Substitutions in an antibody Fv directed at QacE

The binder covered the N-terminal strands and loops of QacE from Deinococcus indicus, along with part of a neighbouring helix. The structures and effects on binding described here were all computed, and none was measured.

Target sequence: METTFYEGPGVTVTQTRFVSGRETYAIAGITSVSVAREPTLWTGPALLIIAGLAAWASSSWMIGVPAVMVGVLWGLLQPRDWVVSIRTASGEVKALTDRSEKRVQAVVDAISRAIVARG

Starting Fv: VH: EVQLVESGGGLVQPGGSLRLSCAASGFTGPLGPSHWVRQAPGKGLEWVASINFYDDGTYYADSVKGRFTISADTSKNTAYLQMNSLRAEDTAVYYCARRDPNSDTPYAFAYWGQGTLVTVSS VL: DIQMTQSPSSLSASVGDRVTITCRASQSTDYPVAWYQQKPGKAPKLLIYSASNLYSGVPSRFSGSRSGTDFTLTISSLQPEDFATYYCQQTYSEDTLRVTFGQGTKVEIK

Here is the predicted structure of the unmutated complex.
């Protein structure tokens, strides 16, 4: 029987395979695995902050100050997902993105154990 | 041999609470997901909740979200279903279920407990 | 959500008959389908997984097939122990662990 190291919605890690969604990666083809966190997307918030500052500079503080505050809060309160990154012959791949750090850590740990079991 | 044993069912008034347990034995290796499925008298099967022992992920049907809490004790290989704010429509036999670890289908439930009856009645 | 519509809701048959039960998914999907048998007072028993794979210990008279969104359970020659209620089940492999059962088909003696 093949050893299972992780099992969850849309993800399975066994001694020979890492399945994520519709992708299957051979454990033999993975050279490293890591945990990363997606960076905050500041594009939208930055545009709003810039527009708010421009309105404030144009003596429209009743519009500008609220706009800056909304932009800052949008960027600071933005949820940030966790990512399983694997390195294969074709390069580095974001194999799984999830909100739960605990799930991402469990998957990374499972892939690491599968790599060690490979020999 | 794999066995699942539910317990904790009984009679409770509307608005009351019960805690169900599903003790698993005979499983070898890491714990996989545990599922709760209920069946109202004379009705079909309804999935209720699941917990993934690998990452403590929890999942709920919309009909019970906010009222039921699933949890697990991995040292005892036991899943728990805390049922709060019970309603008459929660009256059912509650089963726990798990997949066969030798199957490639993660959510085909090969192992079922005997069921525990929960009756919510004035 | 994917709904599983099972038909017929009941049927009457004699021992030896060929019985066909259909389960239709509300959307086209690659997600696995399983079939269960349940006798009164008992827990469900897994018959078929992944639409067509016979579970260990299940008699070969049971078979499953898929055509698009239609999933079929067939009993080639009904036996006395096959009078029970049958359920189909589908799950999402990429989303939350949401599982959907059909409403059931009761197979009765004629």
């Amino acid at each position: 029987m093949e050893t299972t190291f992780y099992e969850g919605p849309g993800v399975t890690v066994t001694q020979t395979r890492f399945v994520s969604g519709r992708e299957t990666y051979a454990i033999a083809g993975i050279t490293s695995v890591s945990v990363a966190r997606e960076p905050t997307l500041w594009t939208g918030p930055a545009l709003l902050i810039i527009a708010g500052l421009a309105a404030w500079a144009s003596s429209s503080w009743m519009i500008g100050v609220p706009a800056v505050m909304v932009g800052v809060l949008w960027g600071l309160l933005q949820p940030r997902d966790w990512v399983v990154s694997i390195r294969t012959a074709s390069g580095e791949v974001k194999a799984l993105t999830d909100r739960s750090e605990k799930r991402v850590q469990a998957v990374v740990d499972a892939i690491s154990r599968a790599i060690v079991a490979r020999g | 041999e794999v066995q699942l044993v539910e317990s904790g069912g009984g009679l409770v008034q509307p608005g009351g609470s019960l805690r169900l347990s599903c003790a698993a034995s005979g499983f070898t290796g890491p714990l996989g997901p545990s599922h709760w499925v209920r069946q109202a008298p004379g009705k079909g099967l309804e999935w209720v909740a699941s917990i993934n022992f690998y990452d403590d992920g929890t999942y709920y049907a919309d009909s019970v979200k906010g009222r039921f809490t699933i949890s697990a004790d991995t040292s005892k290989n036991t899943a728990y279903l805390q049922m709060n704010s019970l309603r008459a429509e929660d009256t059912a036999v509650y089963y726990c279920a798990r997949r066969d670890p030798n199957s490639d289908t993660p959510y085909a439930f090969a192992y079922w407990g005997q069921g525990t009856l929960v009756t919510v009645s004035s | 959500d994917i709904q599983m519509t099972q038909s017929p809701s009941s049927l009457s048959a004699s021992v030896g008959d060929r019985v066909t039960i259909t389960c239709r998914a509300s959307q086209s999907t690659d997600y696995p389908v399983a079939w269960y048998q349940q006798k009164p007072g008992k827990a469900p028993k897994l018959l078929i997984y992944s639409a067509s794979n016979l579970y260990s210990g299940v008699p070969s008279r049971f078979s499953g097939s898929r055509s698009g969104t239609d999933f079929t359970l067939t009993i080639s020659s009904l036996q006395p122990e096959d009078f029970a209620t049958y359920y189909c089940q589908q799950t999402y492999s990429e989303d939350t662990l949401r599982v959907t059962f059909g409403q059931g088909t009761k197979v009765e003696i004629k």

Binder residues carry H: (heavy chain) or L: (light chain), target residues have no prefix, and numbering is sequential along each chain. At the start, CDR-H2 lay against Phe5 to Glu7 and reached Lys102 and Arg103 in the helix. H:Arg99 formed a salt bridge with Glu7, and CDR-L3 met the loop at Pro9 and Gly10.

Design 1. Carrying H:P33L and L:S93M, the binder was predicted to bind far better than the starting Fv. In CDR-H1, H:Pro33 had rested against Glu7, which leucine only grazed. In CDR-L3, methionine kept the backbone hydrogen bond to Gly10, which needs no particular side chain. H:Asp56 lost its packing against Lys102, and L:Leu97 loosened from Pro9. These contacts did not explain the gain. Both substitutions were carried forward into the running best.

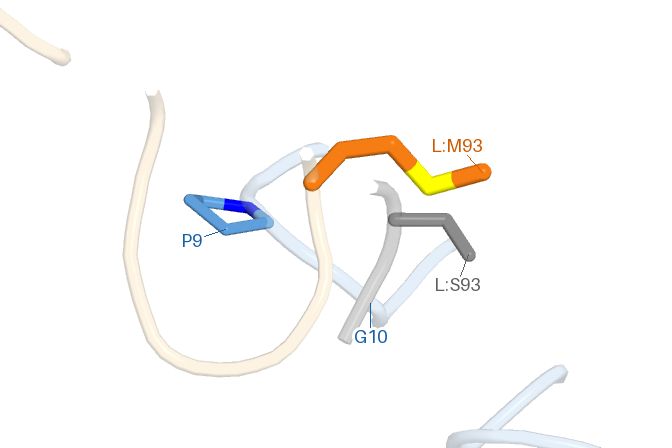
L:S93M beside Pro9 and Gly10, with the old side chain in gray, the new one in orange and target residues in blue. In every panel, a dashed line is a polar contact in that particular model; only those that persist from model to model count as bonds in the text.

Design 2. The pair H:Y54K and H:Y59A was predicted to reduce affinity sharply. In CDR-H2, H:Tyr54 had lain across Phe5, Tyr6 and Glu7, and H:Tyr59 against Pro9. The variant could not be placed reliably on the target. Flexible lysine and small alanine plausibly failed to replace the broad aromatic surfaces, though either could have been responsible. Neither was kept.

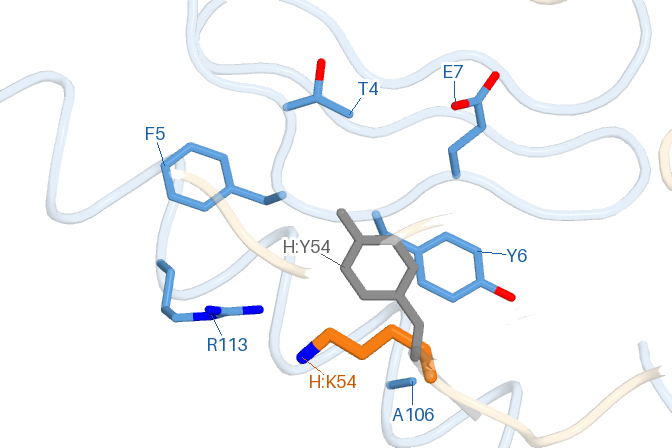
H:Y54K near Thr4 to Glu7, Ala106 and Arg113.

Design 3. The binder was changed by H:D55T and L:L97V, and a severe impairment of binding was predicted. H:Asp55 had hydrogen-bonded to Tyr6 and lain against Arg103, while L:Leu97 had only brushed Pro9. No dependable complex emerged. Losing a carboxylate beside the basic helix may have mattered, as may shortening the side chain facing Pro9. Both substitutions were dropped.

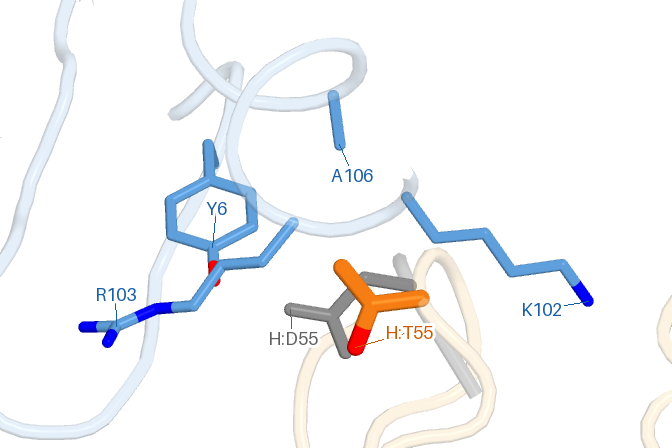
H:D55T, laid onto the earlier design's pose, with Tyr6, Lys102, Arg103 and Ala106.

Design 4. With H:R99D and L:L97T, the binder fell far below the running best in predicted binding. H:Arg99 in CDR-H3 had both leaned on Glu7 and paired with its charge, and L:Leu97 had skimmed Pro9. The new binding mode was uncertain. Aspartate would face Glu7 with a like charge, a likely cause, although the smaller, polar threonine could have contributed. The pair was discarded.

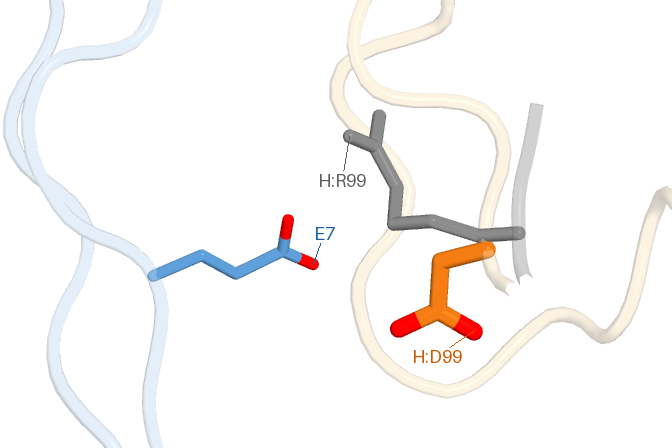
H:R99D beside Glu7.

Design 5. Carrying L:M93S, L:D95Y and L:L97I, the binder improved on the running best in predicted binding. The restored serine kept the backbone bond to Gly10. L:Tyr95 lightly touched Pro9, where aspartate had made no steady contact, and L:Ile97 settled against that proline more fully than leucine had. Elsewhere, H:Pro30 met Thr3 and Phe5, H:Arg99 gained a hydrogen bond to Thr4, and H:Tyr54 withdrew from Phe5 to Glu7. More nonpolar surface around the proline ring may have helped, but no one substitution could be credited. This became the running best.

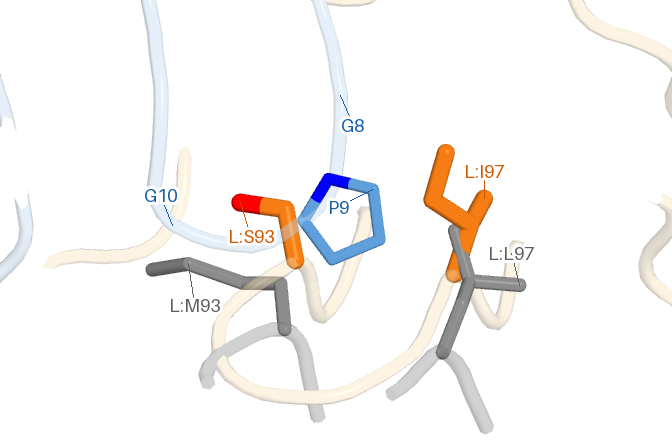
L:M93S and L:L97I beside Gly8, Pro9 and Gly10.

Design 6. In the prediction, H:P101G with H:S103D was about neutral for affinity. Within CDR-H3, glycine preserved the backbone bond that proline had made to Thr4. Aspartate lost serine's backbone bond to Glu2 and only brushed Met1, Glu2 and Thr4. H:Asn102 also lost its hydrogen bond to Thr3, while H:Leu31 gained contact with Thr4 and Tyr6. Gains and losses may have cancelled, and the running best stood.

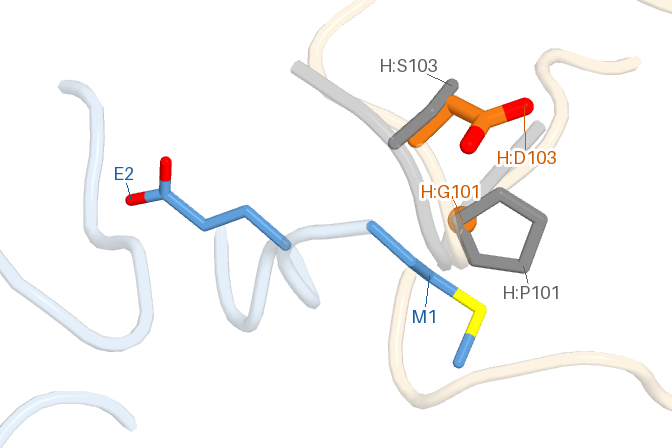
H:P101G and H:S103D near Met1 and Glu2.

Design 7. The binder was changed by H:G32L, and enhanced binding was predicted. Glycine at this CDR-H1 position had made no steady contact, whereas leucine nestled against Thr4, Phe5 and Tyr6. A nonpolar side chain suits such a partly aromatic surface, and probably helped by covering more of it. Here the gain belonged to a single substitution, which joined the running best.

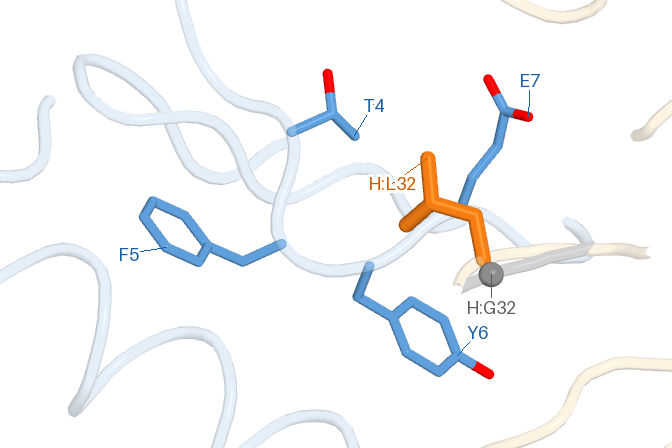
H:G32L beside Thr4, Phe5, Tyr6 and Glu7.

Design 8. With L:T96L, the binder roughly matched the running best in predicted binding. Threonine and leucine alike only skimmed Pro9, so the extra hydrocarbon apparently found little to cover. Threonine was retained.

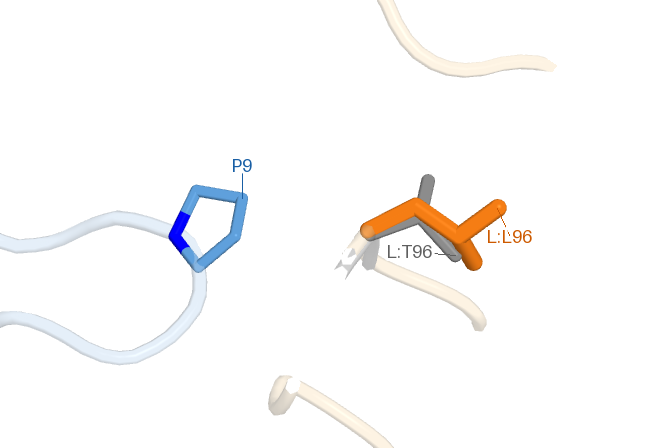
L:T96L near Pro9.

Design 9. Carrying H:L33A, the binder was essentially unchanged in predicted binding. H:Leu33 by now rested against Glu7, and alanine gave up that contact. A hydrogen bond that H:Tyr54 had come to make with Arg113 also disappeared. Neither interaction seemed essential, and leucine's bulk was thus an unlikely explanation for design 1. Leucine stayed in the running best.

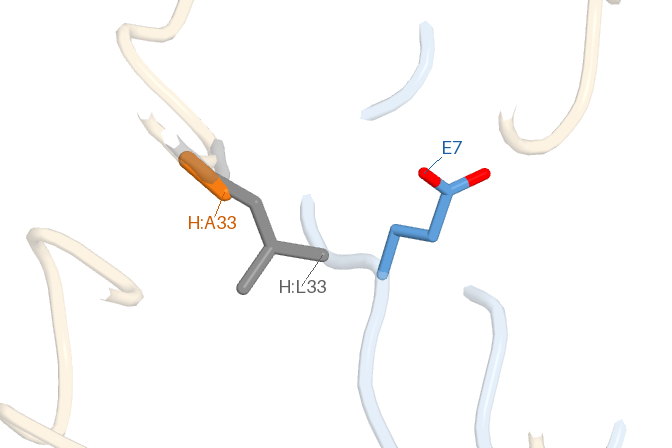
H:L33A beside Glu7.

Design 10. The combination of H:P30L, H:Y54M and H:S103F was predicted to be about neutral for affinity. H:Leu30 lost proline's contacts with Thr3 and Phe5. H:Met54 gave up tyrosine's hold on Arg113 and grazed Phe5, Tyr6 and Ala106. H:Phe103 kept the backbone bond to Glu2 and added nonpolar contact with Met1, while H:Asn102 let go of Thr3. The new packing may have offset the losses. None of the three was kept.

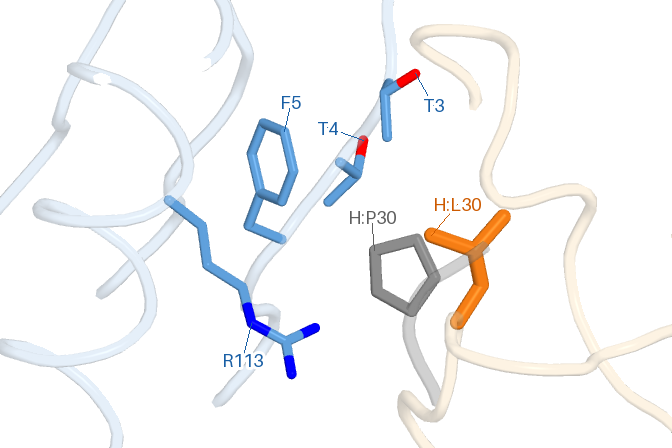
H:P30L near Thr3, Thr4, Phe5 and Arg113.

Design 11. The binder was changed by H:D104K, with no net effect predicted on binding. In CDR-H3, aspartate had formed a salt bridge with Arg17 while sitting near the like charge of Glu2. Lysine reversed this, pairing with Glu2 but approaching Arg17, and H:Ser103 lost its backbone bond to Glu2. Between opposite charges, the reversal apparently exchanged one compromise for another. Aspartate remained.

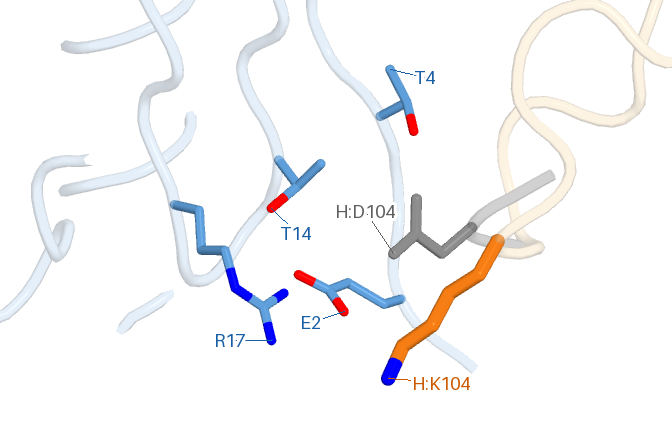
H:D104K among Glu2, Thr4, Thr14 and Arg17.

Design 12. With H:D56Q and L:Y95I, the binder was predicted to perform about as well as the running best. Neutral glutamine lost the salt bridge from H:Asp56 to Lys102, and isoleucine brushed Pro9 as tyrosine had. The backbone bond from H:Ser103 to Glu2 also went. The salt bridge appeared dispensable, perhaps because water competes for such charges. Neither substitution was adopted.

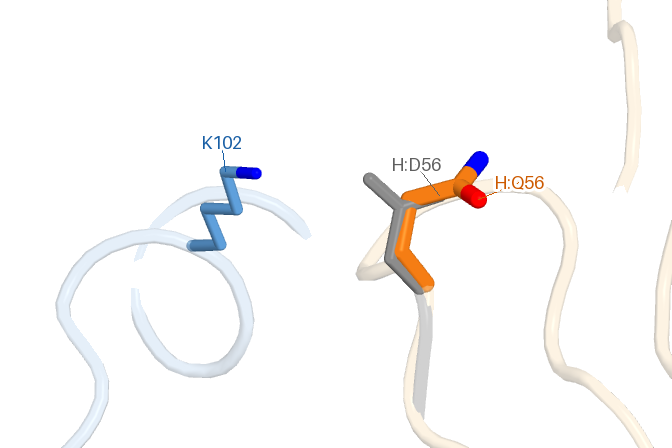
H:D56Q near Lys102.

Design 13. Carrying H:L32F and H:Y107F, the binder was heavily impaired in predicted binding. H:Phe32 kept leucine's contacts with Thr4 to Tyr6 and also reached Glu7. In CDR-H3, H:Phe107 still lay against Glu7 but lacked tyrosine's hydrogen bonds to Glu7 and the Gly8 backbone. The bonds from H:Tyr54 to Arg113 and H:Asn102 to Thr3 vanished too. The missing hydroxyl, crowding at H:32, or both could have been responsible. The running best was unchanged.

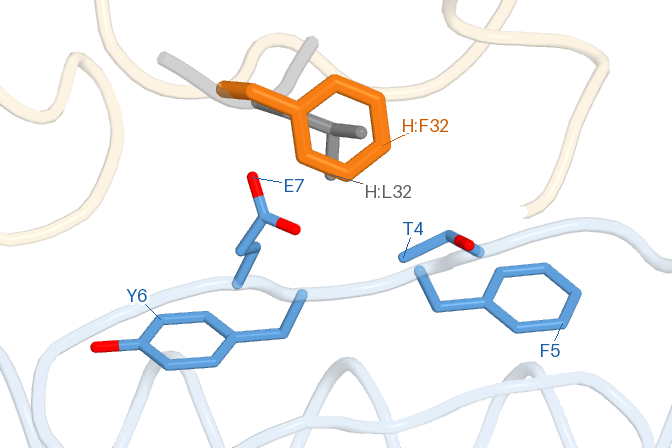
H:L32F beside Thr4, Phe5, Tyr6 and Glu7.

Design 14. Together, H:Y59I, H:P101S and H:S103P were predicted to reduce affinity greatly. The original residues had covered Pro9 and made backbone bonds to Thr4 and Glu2, respectively. The variant had no trustworthy placement. Since H:103 had tolerated aspartate and phenylalanine, proline's rigid backbone may have distorted the loop. Loss of H:Tyr59, shared with design 2, was another candidate. All three were dropped.

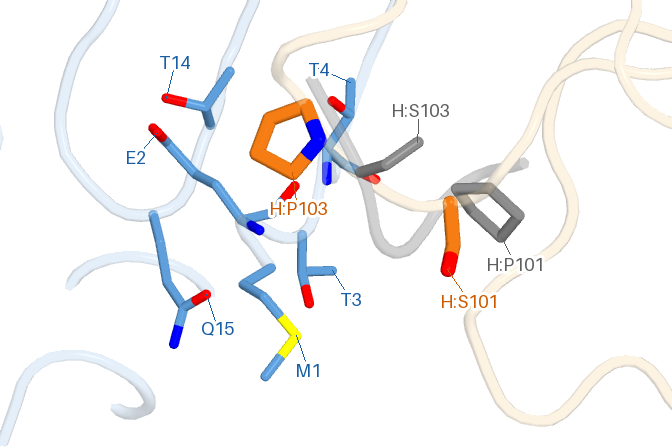
H:S103P and H:P101S, laid onto the earlier design's pose, with Met1 to Thr4, Thr14 and Gln15.

Design 15. The binder was changed by H:N52S and H:D56N, and weaker binding was predicted. In CDR-H2, the shorter serine lost asparagine's hydrogen bond to the Glu7 backbone, and H:Asn56 only grazed Lys102 in place of the salt bridge. H:Tyr54 lost its bond to Arg113, and H:Asp104 no longer sat close to Glu2. Because design 12 had tolerated losing the same salt bridge, H:N52S was the likelier cause, though it was never tested alone. Neither was kept.

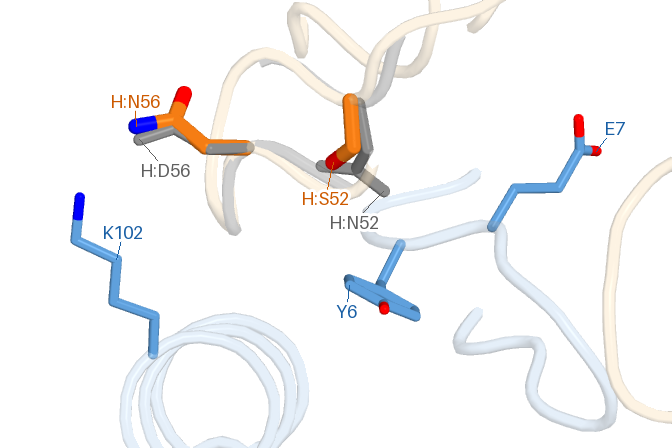
H:D56N and H:N52S near Tyr6, Glu7 and Lys102.

Design 7 was the best overall, with a confidently modelled interface and far better predicted binding than the start. It carried H:G32L, H:P33L, L:D95Y and L:L97I.

Final Fv: VH: EVQLVESGGGLVQPGGSLRLSCAASGFTGPLLLSHWVRQAPGKGLEWVASINFYDDGTYYADSVKGRFTISADTSKNTAYLQMNSLRAEDTAVYYCARRDPNSDTPYAFAYWGQGTLVTVSS VL: DIQMTQSPSSLSASVGDRVTITCRASQSTDYPVAWYQQKPGKAPKLLIYSASNLYSGVPSRFSGSRSGTDFTLTISSLQPEDFATYYCQQTYSEYTIRVTFGQGTKVEIK

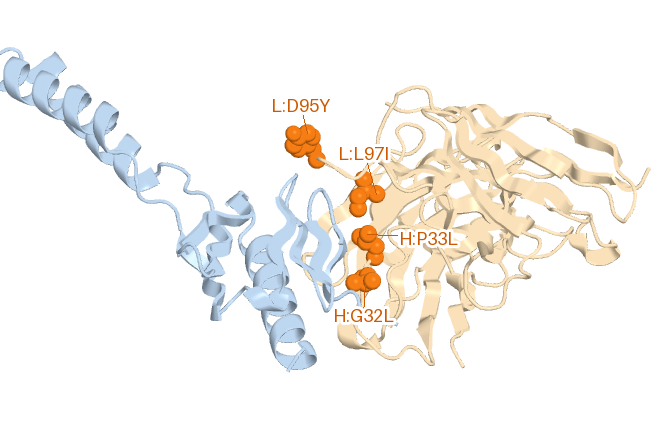
The final complex, with the target in pale blue, the binder in pale orange and side chains differing from the start as orange spheres.

The predictions favored a binder that followed the target from Glu2 to Gly10. The clearest preference was leucine over glycine at H:32, covering Thr4 to Tyr6. Other preferences were inferred from combined substitutions. Around Glu7 and Gly8, they pointed to a positive charge at H:99 and hydrogen-bonding side chains at H:52 (asparagine) and H:107 (tyrosine). Aspartate suited H:55 between Tyr6 and Arg103, while H:Tyr59 and L:Ile97 suited the ring of Pro9. H:56, H:104 and L:96 tolerated change without predicted gain, as did H:33 when shortened to alanine. The predictions counselled against an acid facing Glu7, smaller side chains at H:59 or L:97, lysine at H:54, proline at H:103, and phenylalanine at both H:32 and H:107.